Target, the ubiquitin-like domain of DNA-DAMAGE INDUCIBLE 1 from Arabidopsis thaliana: MRITVMTAGEQIITLDVDSQETVENVKALLEVESNVPIQQQQLLYNGNEMGNSDKLSALGVKDDDLLMMMVSNASS
Starting binder, a nanobody (VHH): QVQLVESGGGSVQAGGSLRLSCAASGTTSNIAVMGWFRQAPGKEREGVAALWPANGNIYYADSVKGRFTVSLDNAKNTVYLQMNSLKPEDTALYYCAAYLVYRYGGPPPEVKVYWGQGTQVTVSA

A model of the two together, with the target as the first chain:
Amino acid sequence: MRITVMTAGEQIITLDVDSQETVENVKALLEVESNVPIQQQQLLYNGNEMGNSDKLSALGVKDDDLLMMMVSNASS
Amino acid sequence: QVQLVESGGGSVQAGGSLRLSCAASGTTSNIAVMGWFRQAPGKEREGVAALWPANGNIYYADSVKGRFTVSLDNAKNTVYLQMNSLKPEDTALYYCAAYLVYRYGGPPPEVKVYWGQGTQVTVSA
Repeated sequence: MRITVMTAGEQIITLDVDSQETVENVKALLEVESNVPIQQQQLLYNGNEMGNSDKLSALGVKDDDLLMMMVSNASS
Repeated sequence: QVQLVESGGGSVQAGGSLRLSCAASGTTSNIAVMGWFRQAPGKEREGVAALWPANGNIYYADSVKGRFTVSLDNAKNTVYLQMNSLKPEDTALYYCAAYLVYRYGGPPPEVKVYWGQGTQVTVSA
């Protein structure tokens, strides 16, 4: 399925992932695309925080849905 | 086309409060997310809070939970950030952003982001 990730910069990232993909693996793809370390990423779906072990399908994420990536400096 | 104007920044002592405003104007019907971000000198820009107007859901960064509150005045197209119990580490340039989503019947939706100029918040010990 295809998802679009809105970032804190001007970068808008489109990923093609399996619906059974975990949030942690999505963050790994976003690290490559955005240069934001996984530990600083917070992913949101409709305003709800996505847990690293959650599967996209379990959170209700569907084809052509939007995610939001927030960046935190507090993950030291 | 959206324009964002932040206001309400300033200097306060630790434990103080400030209320930031972000007034949106222009073509505001497609705003999917209104967000607050901040950047301290020498640090990366970080997310503070965001509001999803369609469902009213609000995200807060862990560092501000319980201290900051986001609200929306739909009649004025204005998002507020109430900042209480301020700490020196909250010192930063605060930005408002609006994420507009367009679905033109094709593949992935188009997203446009608009930023305000920023408003300085300074918290002294």

Everything reported here about structure and binding was computed; nothing was measured at the bench. Numbering runs sequentially along each chain as shown.

The site on the target combined a greasy strand surface (M6, L44, L66, M68, M70) with polar and charged surroundings: R2, E10, E49 and D64, the N46–G47 loop, and the tail around S72 and N73. In the starting model, the binder's CDR2 covered the loop. W52 lay against L44, N46, G47 and M68, the side chains of N55 and N57 hydrogen-bonded to the backbone of N46, and Y59 rested on Q42, L44 and M70. From CDR3, Y99 met M6 and M68, V101 met L66, V111 met M6 and I12, and P108 and P109 reached R2, D64 and L66. V33 sat on M68. Framework residues completed the interface: F37 against A8 and M70, E46 against N73, and E44 and G47 in backbone hydrogen bonds with N73 and V71.

Round 1 combined two replacements, W52Y in CDR2 and Y99L in CDR3. W52 covered the loop and the neighboring L44 and M68; Y99 touched M6 and M68, and its side chain hydrogen-bonded to the backbone of T7. The predicted effect was negative, and the starting design remained the current lead. Y52 kept only N46 and G47, and L99 only M6. P108, P109 and V111 also lost contacts, while V113 gained M6. Leucine cannot make a side-chain hydrogen bond, so the loss at T7 may have contributed.

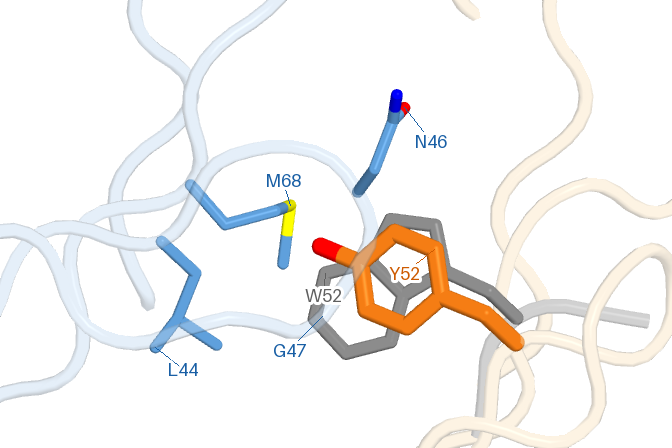
W52Y beside the target's L44, N46, G47 and M68, with the old side chain in gray, the new one in orange and the target's residues in blue. These views use one predicted model apiece and draw its polar contacts as dashes; a bond that most other predictions lack is treated as absent in the text.

Round 2 tried W52Y again, now with V113T in CDR3. W52 had the same four neighbors as before, and V113 only grazed I12. This pair was predicted to strengthen binding and became the current lead. Y52 again held N46 and G47 without L44 or M68, while T113 lightly met G9 and I12. The contacts did not explain the gain, since the tyrosine touched less of the target than the tryptophan had.

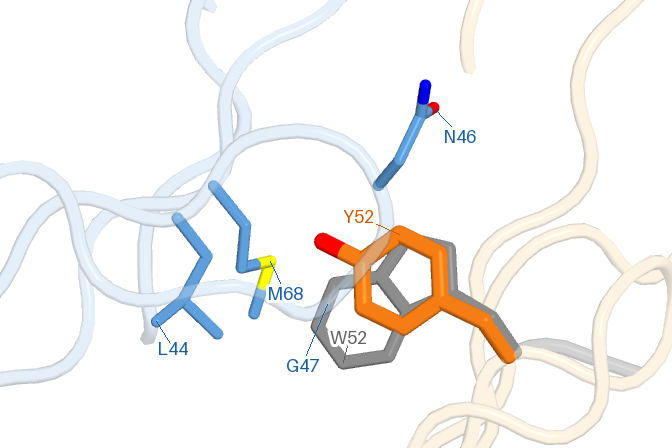
W52Y, with the target's L44, N46, G47 and M68.

In round 3 the replacements were N57F in CDR2 and P107Y in CDR3. The side chain of N57 hydrogen-bonded to the backbone of N46 and lay on G47; P107 sat against D64. Predicted affinity fell, and the pair was dropped. Y107 had actually gained ground, touching R2, T14 and D64 and hydrogen-bonding to the backbone of I3. F57, however, covered G47 and N48 without the bond to N46, which a phenylalanine side chain cannot make. That loss may have outweighed the new contacts.

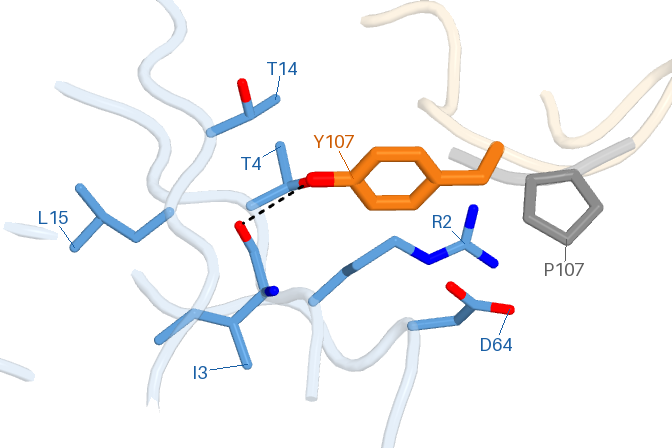
P107Y, with the target's R2, I3, T4, T14, L15 and D64.

Round 4 brought back Y99L, this time with P108N. Y99 still touched M6 and M68 and hydrogen-bonded to the backbone of T7, whereas P108 made only light contact with R2, T4 and D64. The predicted effect was positive, and both replacements were carried forward. L99 now nestled among M6, A8 and M68, and N108 lightly touched R2 and T14. V101 gained M6, P109 gained T4 and V111 gained E10. Leucine's compact, greasy side chain probably suited the two methionines, although round 1 showed that it did not guarantee a gain.

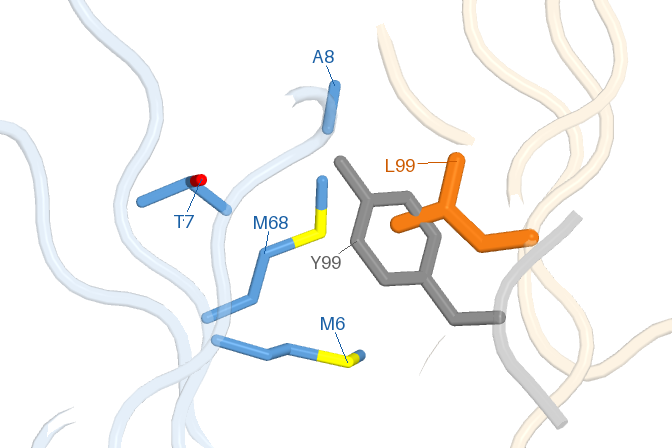
Y99L, with the target's M6, T7, A8 and M68.

Round 5 paired P107R with N108P, the latter restoring the starting proline. P107 lay against R2, and N108 had only its light contacts with R2 and T14. Predicted affinity fell sharply, so the current lead stood. R107 made only slight contact with R2 and D64, while P108 settled on R2. P109 gained D64 and V111 gained L66, but A50 lost M70, L99 lost A8 and V101 lost M6. Placing a positive arginine near the target's own R2 may have been unfavorable.

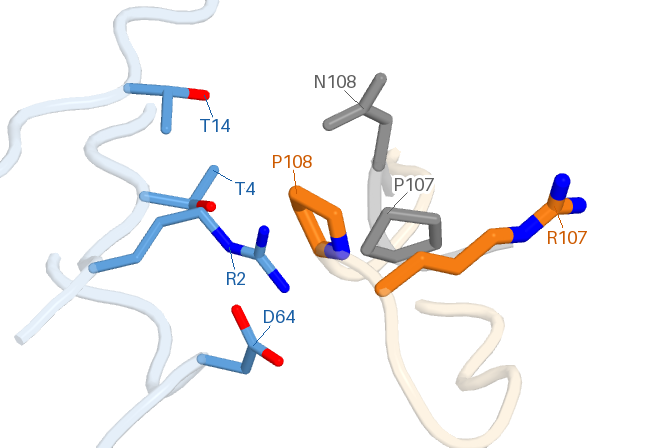
P107R and N108P, with the target's R2, T4, T14 and D64.

Round 6 introduced Y52K and L99F. Y52 covered N46 and G47; L99 sat among M6, A8 and M68. The pair was predicted to weaken binding greatly and was not kept. Neither new side chain could be placed with confidence, so no contacts could be compared. One possible factor was that lysine lacks the flat aromatic ring that tyrosine laid on the loop, but the two replacements were not separated.

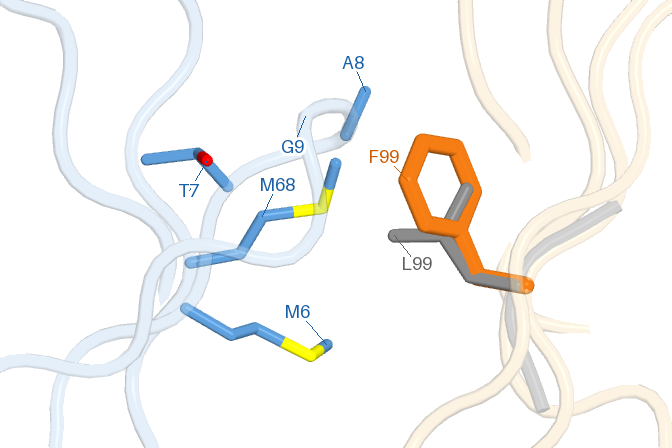
L99F, laid onto the earlier design's pose, with the target's M6, T7, A8, G9 and M68.

Round 7 returned two positions to their starting residues, through Y52W and T113V. Y52 held N46 and G47. T113 touched A8 and E10, its side chain hydrogen-bonding to the backbone of A8 and its own backbone to E10. The predicted effect was strongly negative, and the current lead was unchanged. W52 regained L44 and M68, and V113 reached M6, but the whole pose moved. New links appeared from R45 to E10, R103 to D65 and Y59 to Q42, while E44 and G47 lost their backbone bonds to N73 and V71, and E46 lost S72. Valine's inability to replace threonine's side-chain hydrogen bond may have been part of the cost.

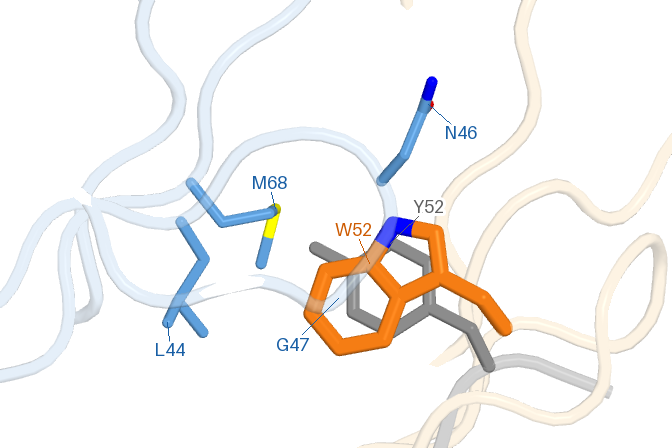
Y52W, with the target's L44, N46, G47 and M68.

Round 8 tested Y59F and T113Y. Y59 rested on Q42, L44, E49 and M70, and T113 had the A8 and E10 contacts just described. Predicted affinity dropped steeply, and neither replacement was retained. F59 kept all four neighbors. Y113 hydrogen-bonded to the backbone of T7 and still touched E10, and W115 gained a hydrogen bond to E10, but E46 lost S72, A50 lost M70 and K65 lost its salt bridge with E49. Tyrosine's greater bulk at 113 may have disturbed the fit.

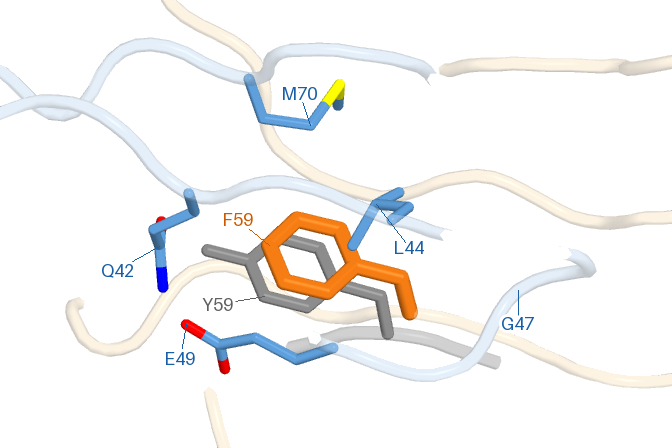
Y59F, with the target's Q42, L44, G47, E49 and M70.

Round 9 joined N57D to L99H. N57 bonded to the backbone of N46 and covered G47; L99 filled the space by M6, A8 and M68. Binding was predicted to be much weaker, and the current lead held. The model could not settle either new side chain. Histidine is more polar than leucine and probably a poorer match for that greasy surface, though aspartate may have done some of the harm.

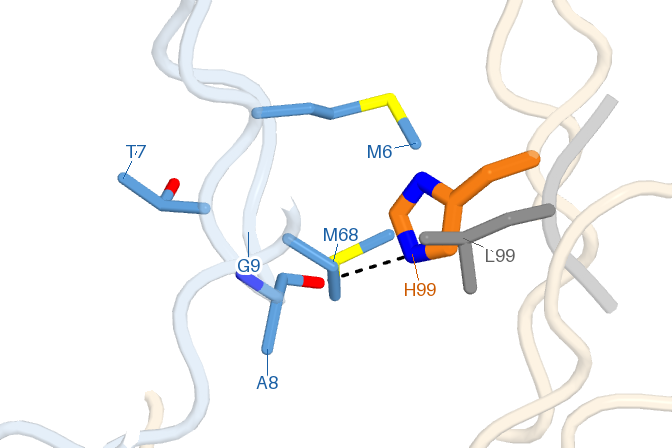
L99H, with the target's M6, T7, A8, G9 and M68.

Round 10 replaced two CDR3 prolines, through P107E and P109F. P107 touched R2, and P109 touched T4. The predicted effect was strongly negative, leaving the current lead in place. Neither residue had a dependable position in the model. The old contacts gave no clear reason: a negative glutamate might even have been expected to suit R2.

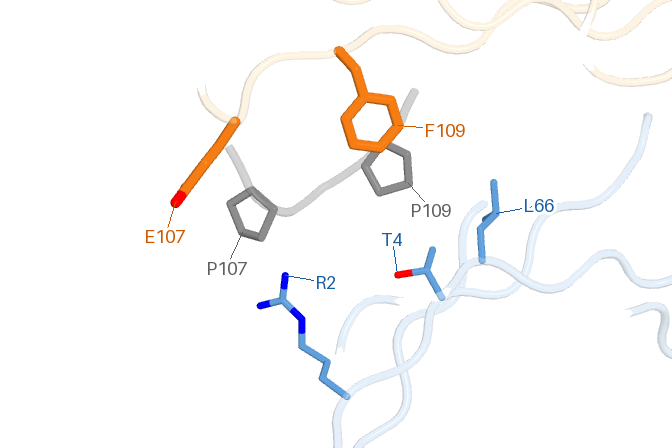
P107E and P109F, laid onto the earlier design's pose, with the target's R2, T4 and L66.

Round 11 tried Y52W once more, now with K112S. Y52 lay on N46 and G47, and K112 came only lightly near E10. Predicted affinity again fell by a large margin, and the pair was set aside. W52 recovered L44 and M68, S112 had no lasting contact with the target, and the pose shifted. R45 formed a salt bridge with E10, but E46 lost its contacts with S72 and N73, including its side-chain hydrogen bond to the backbone of N73. The larger tryptophan may have fitted the loop only at the expense of this other edge.

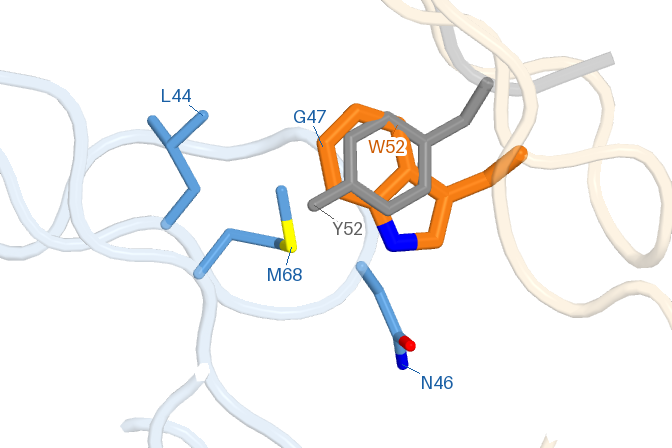
Y52W, with the target's L44, N46, G47 and M68.

Round 12 altered CDR2 twice, with Y52V and N57R. Y52 covered N46 and G47, and N57 covered G47 while bonding to the backbone of N46. The pair was predicted to weaken binding severely, so it was not adopted. Both side chains were left without a reliable placement. Valine has no aromatic ring to spread over the loop, which may have mattered, but arginine's share could not be told apart.

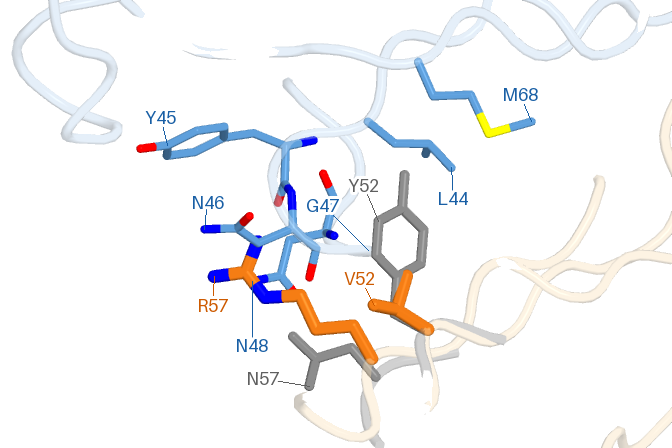
Y52V and N57R, laid onto the earlier design's pose, with the target's L44, Y45, N46, G47, N48 and M68.

Round 13 comprised A50Q in CDR2 and R103Y in CDR3. A50 sat against M70, and R103 only skimmed D64 and L66. The predicted effect was strongly negative, and the current lead survived. No trustworthy contacts emerged for either newcomer. Glutamine is larger and more polar than alanine, so it was probably a poor neighbor for M70.

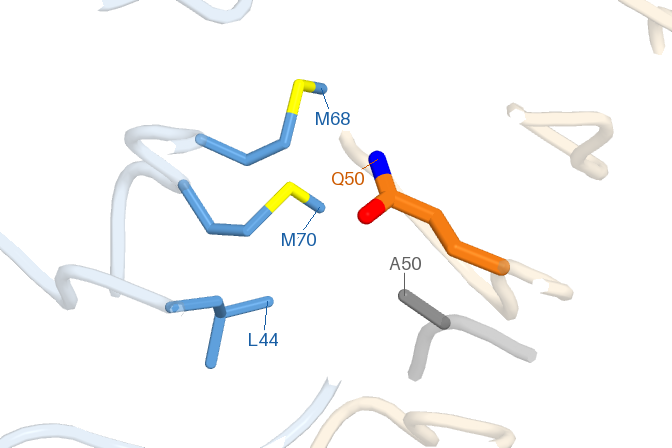
A50Q, with the target's L44, M68 and M70.

Round 14 used N108P again, together with P109K. N108 still had just its light contacts with R2 and T14, and P109 lay on T4. This time the pair was predicted to strengthen binding, and it became the current lead. P108 settled against T4 and L66, P107 gained D64, and K109 made only a faint contact with I12. Proline probably suited L66 better than the polar asparagine had. Lysine's contribution was not evident from its contacts.

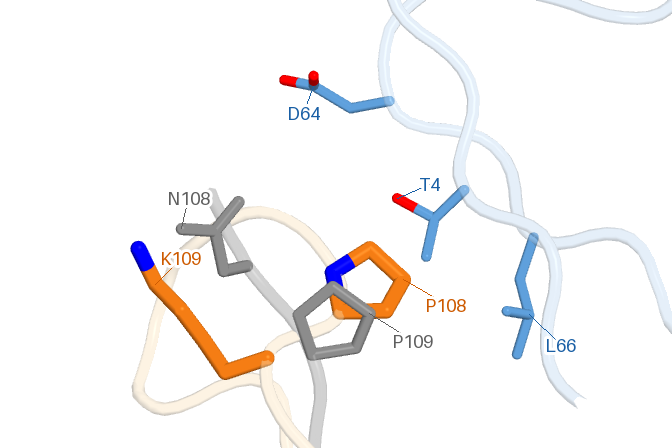
N108P and P109K, with the old binder laid onto the new pose and the target's T4, D64 and L66.

Round 15 offered V33M in CDR1 and N57Q in CDR2. V33 sat on M68; N57 kept its hydrogen bond to the backbone of N46 and its contact with G47. Predicted affinity fell heavily, and the current lead was kept. Neither side chain was confidently positioned. Glutamine carries the same amide as asparagine on a longer chain, so length at 57 may have mattered, although methionine could equally have been at fault.

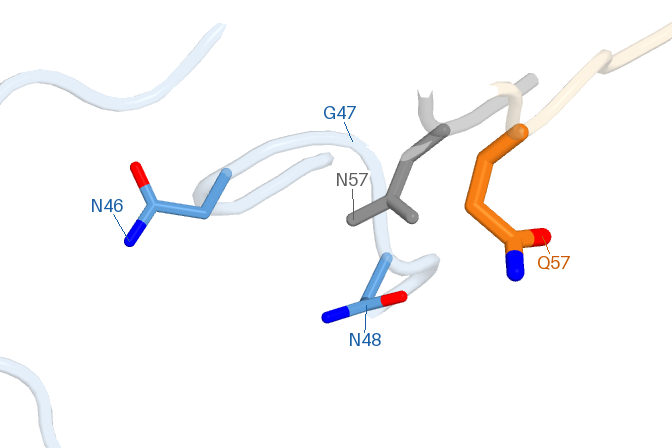
N57Q, with the target's N46, G47 and N48.

Round 16 combined Y52P with L99T. Y52 lay over N46 and G47, and L99 among M6, A8 and M68. The predicted effect was strongly negative, and the current lead did not change. The modelled positions of both residues were too uncertain to interpret. Threonine is smaller and more polar than leucine, which may have left the methionines poorly covered; proline's loss of the ring was another candidate.

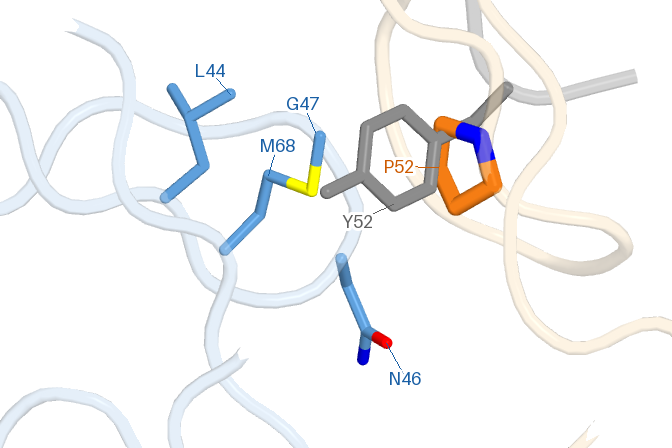
Y52P, with the target's L44, N46, G47 and M68.

The best design was therefore the lead from round 14. It differed from the start by W52Y, Y99L, V113T and P109K, with P108 back to its original proline, and its predicted affinity was far higher than the starting design's.

Final design: QVQLVESGGGSVQAGGSLRLSCAASGTTSNIAVMGWFRQAPGKEREGVAALYPANGNIYYADSVKGRFTVSLDNAKNTVYLQMNSLKPEDTALYYCAALLVYRYGGPPKEVKTYWGQGTQVTVSA

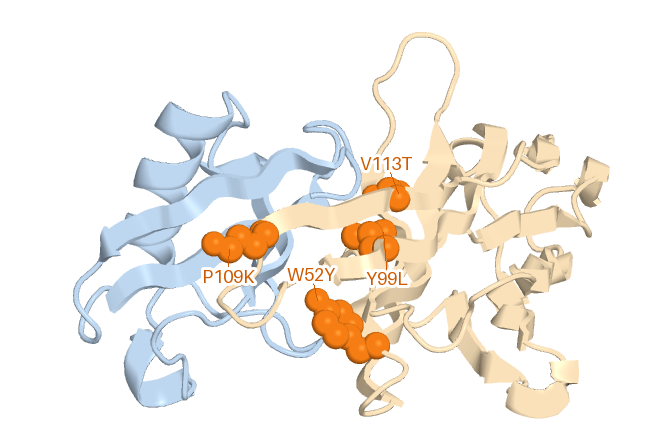
The whole final complex, with the target in pale blue, the binder in pale orange and the side chains that differ from the start as orange spheres.

Because every round changed two residues, these lessons are leanings, not isolated effects. Over the target's N46–G47 loop, the predictions favored tyrosine at 52. Lysine, valine and proline there all appeared in losing pairs, as did a return to tryptophan, twice, despite its wider contact. At 57 they favored asparagine, whose side chain hydrogen-bonded to the backbone of N46; phenylalanine, aspartate, arginine and glutamine all came in losing pairs.

Against M6, A8 and M68, the favored residue at 99 was leucine, a mid-sized greasy side chain, though it lost once before it won. Phenylalanine, histidine and threonine fared badly in their pairs. Small, greasy V33 and A50 belonged beside M68 and M70, as far as one losing pair each could show. Threonine at 113 was favored beside A8 and E10, with valine and tyrosine both in losing pairs.

Near R2, T4, D64 and L66, proline at 107 outlasted tyrosine, arginine and glutamate, and proline at 108 did well only when 107 was left alone. Lysine at 109 was accepted without a clear contact to explain it. Y59 against Q42, L44, E49 and M70, the K65 salt bridge with E49, and the framework contacts of E44, E46 and G47 with the S72–N73 tail and V71 completed the final interface, and several losing rounds disrupted parts of that edge.

What to avoid, on these predictions, was bulk or charge at 57, polar side chains at 99, and extra contact at 52 bought by shifting the whole pose.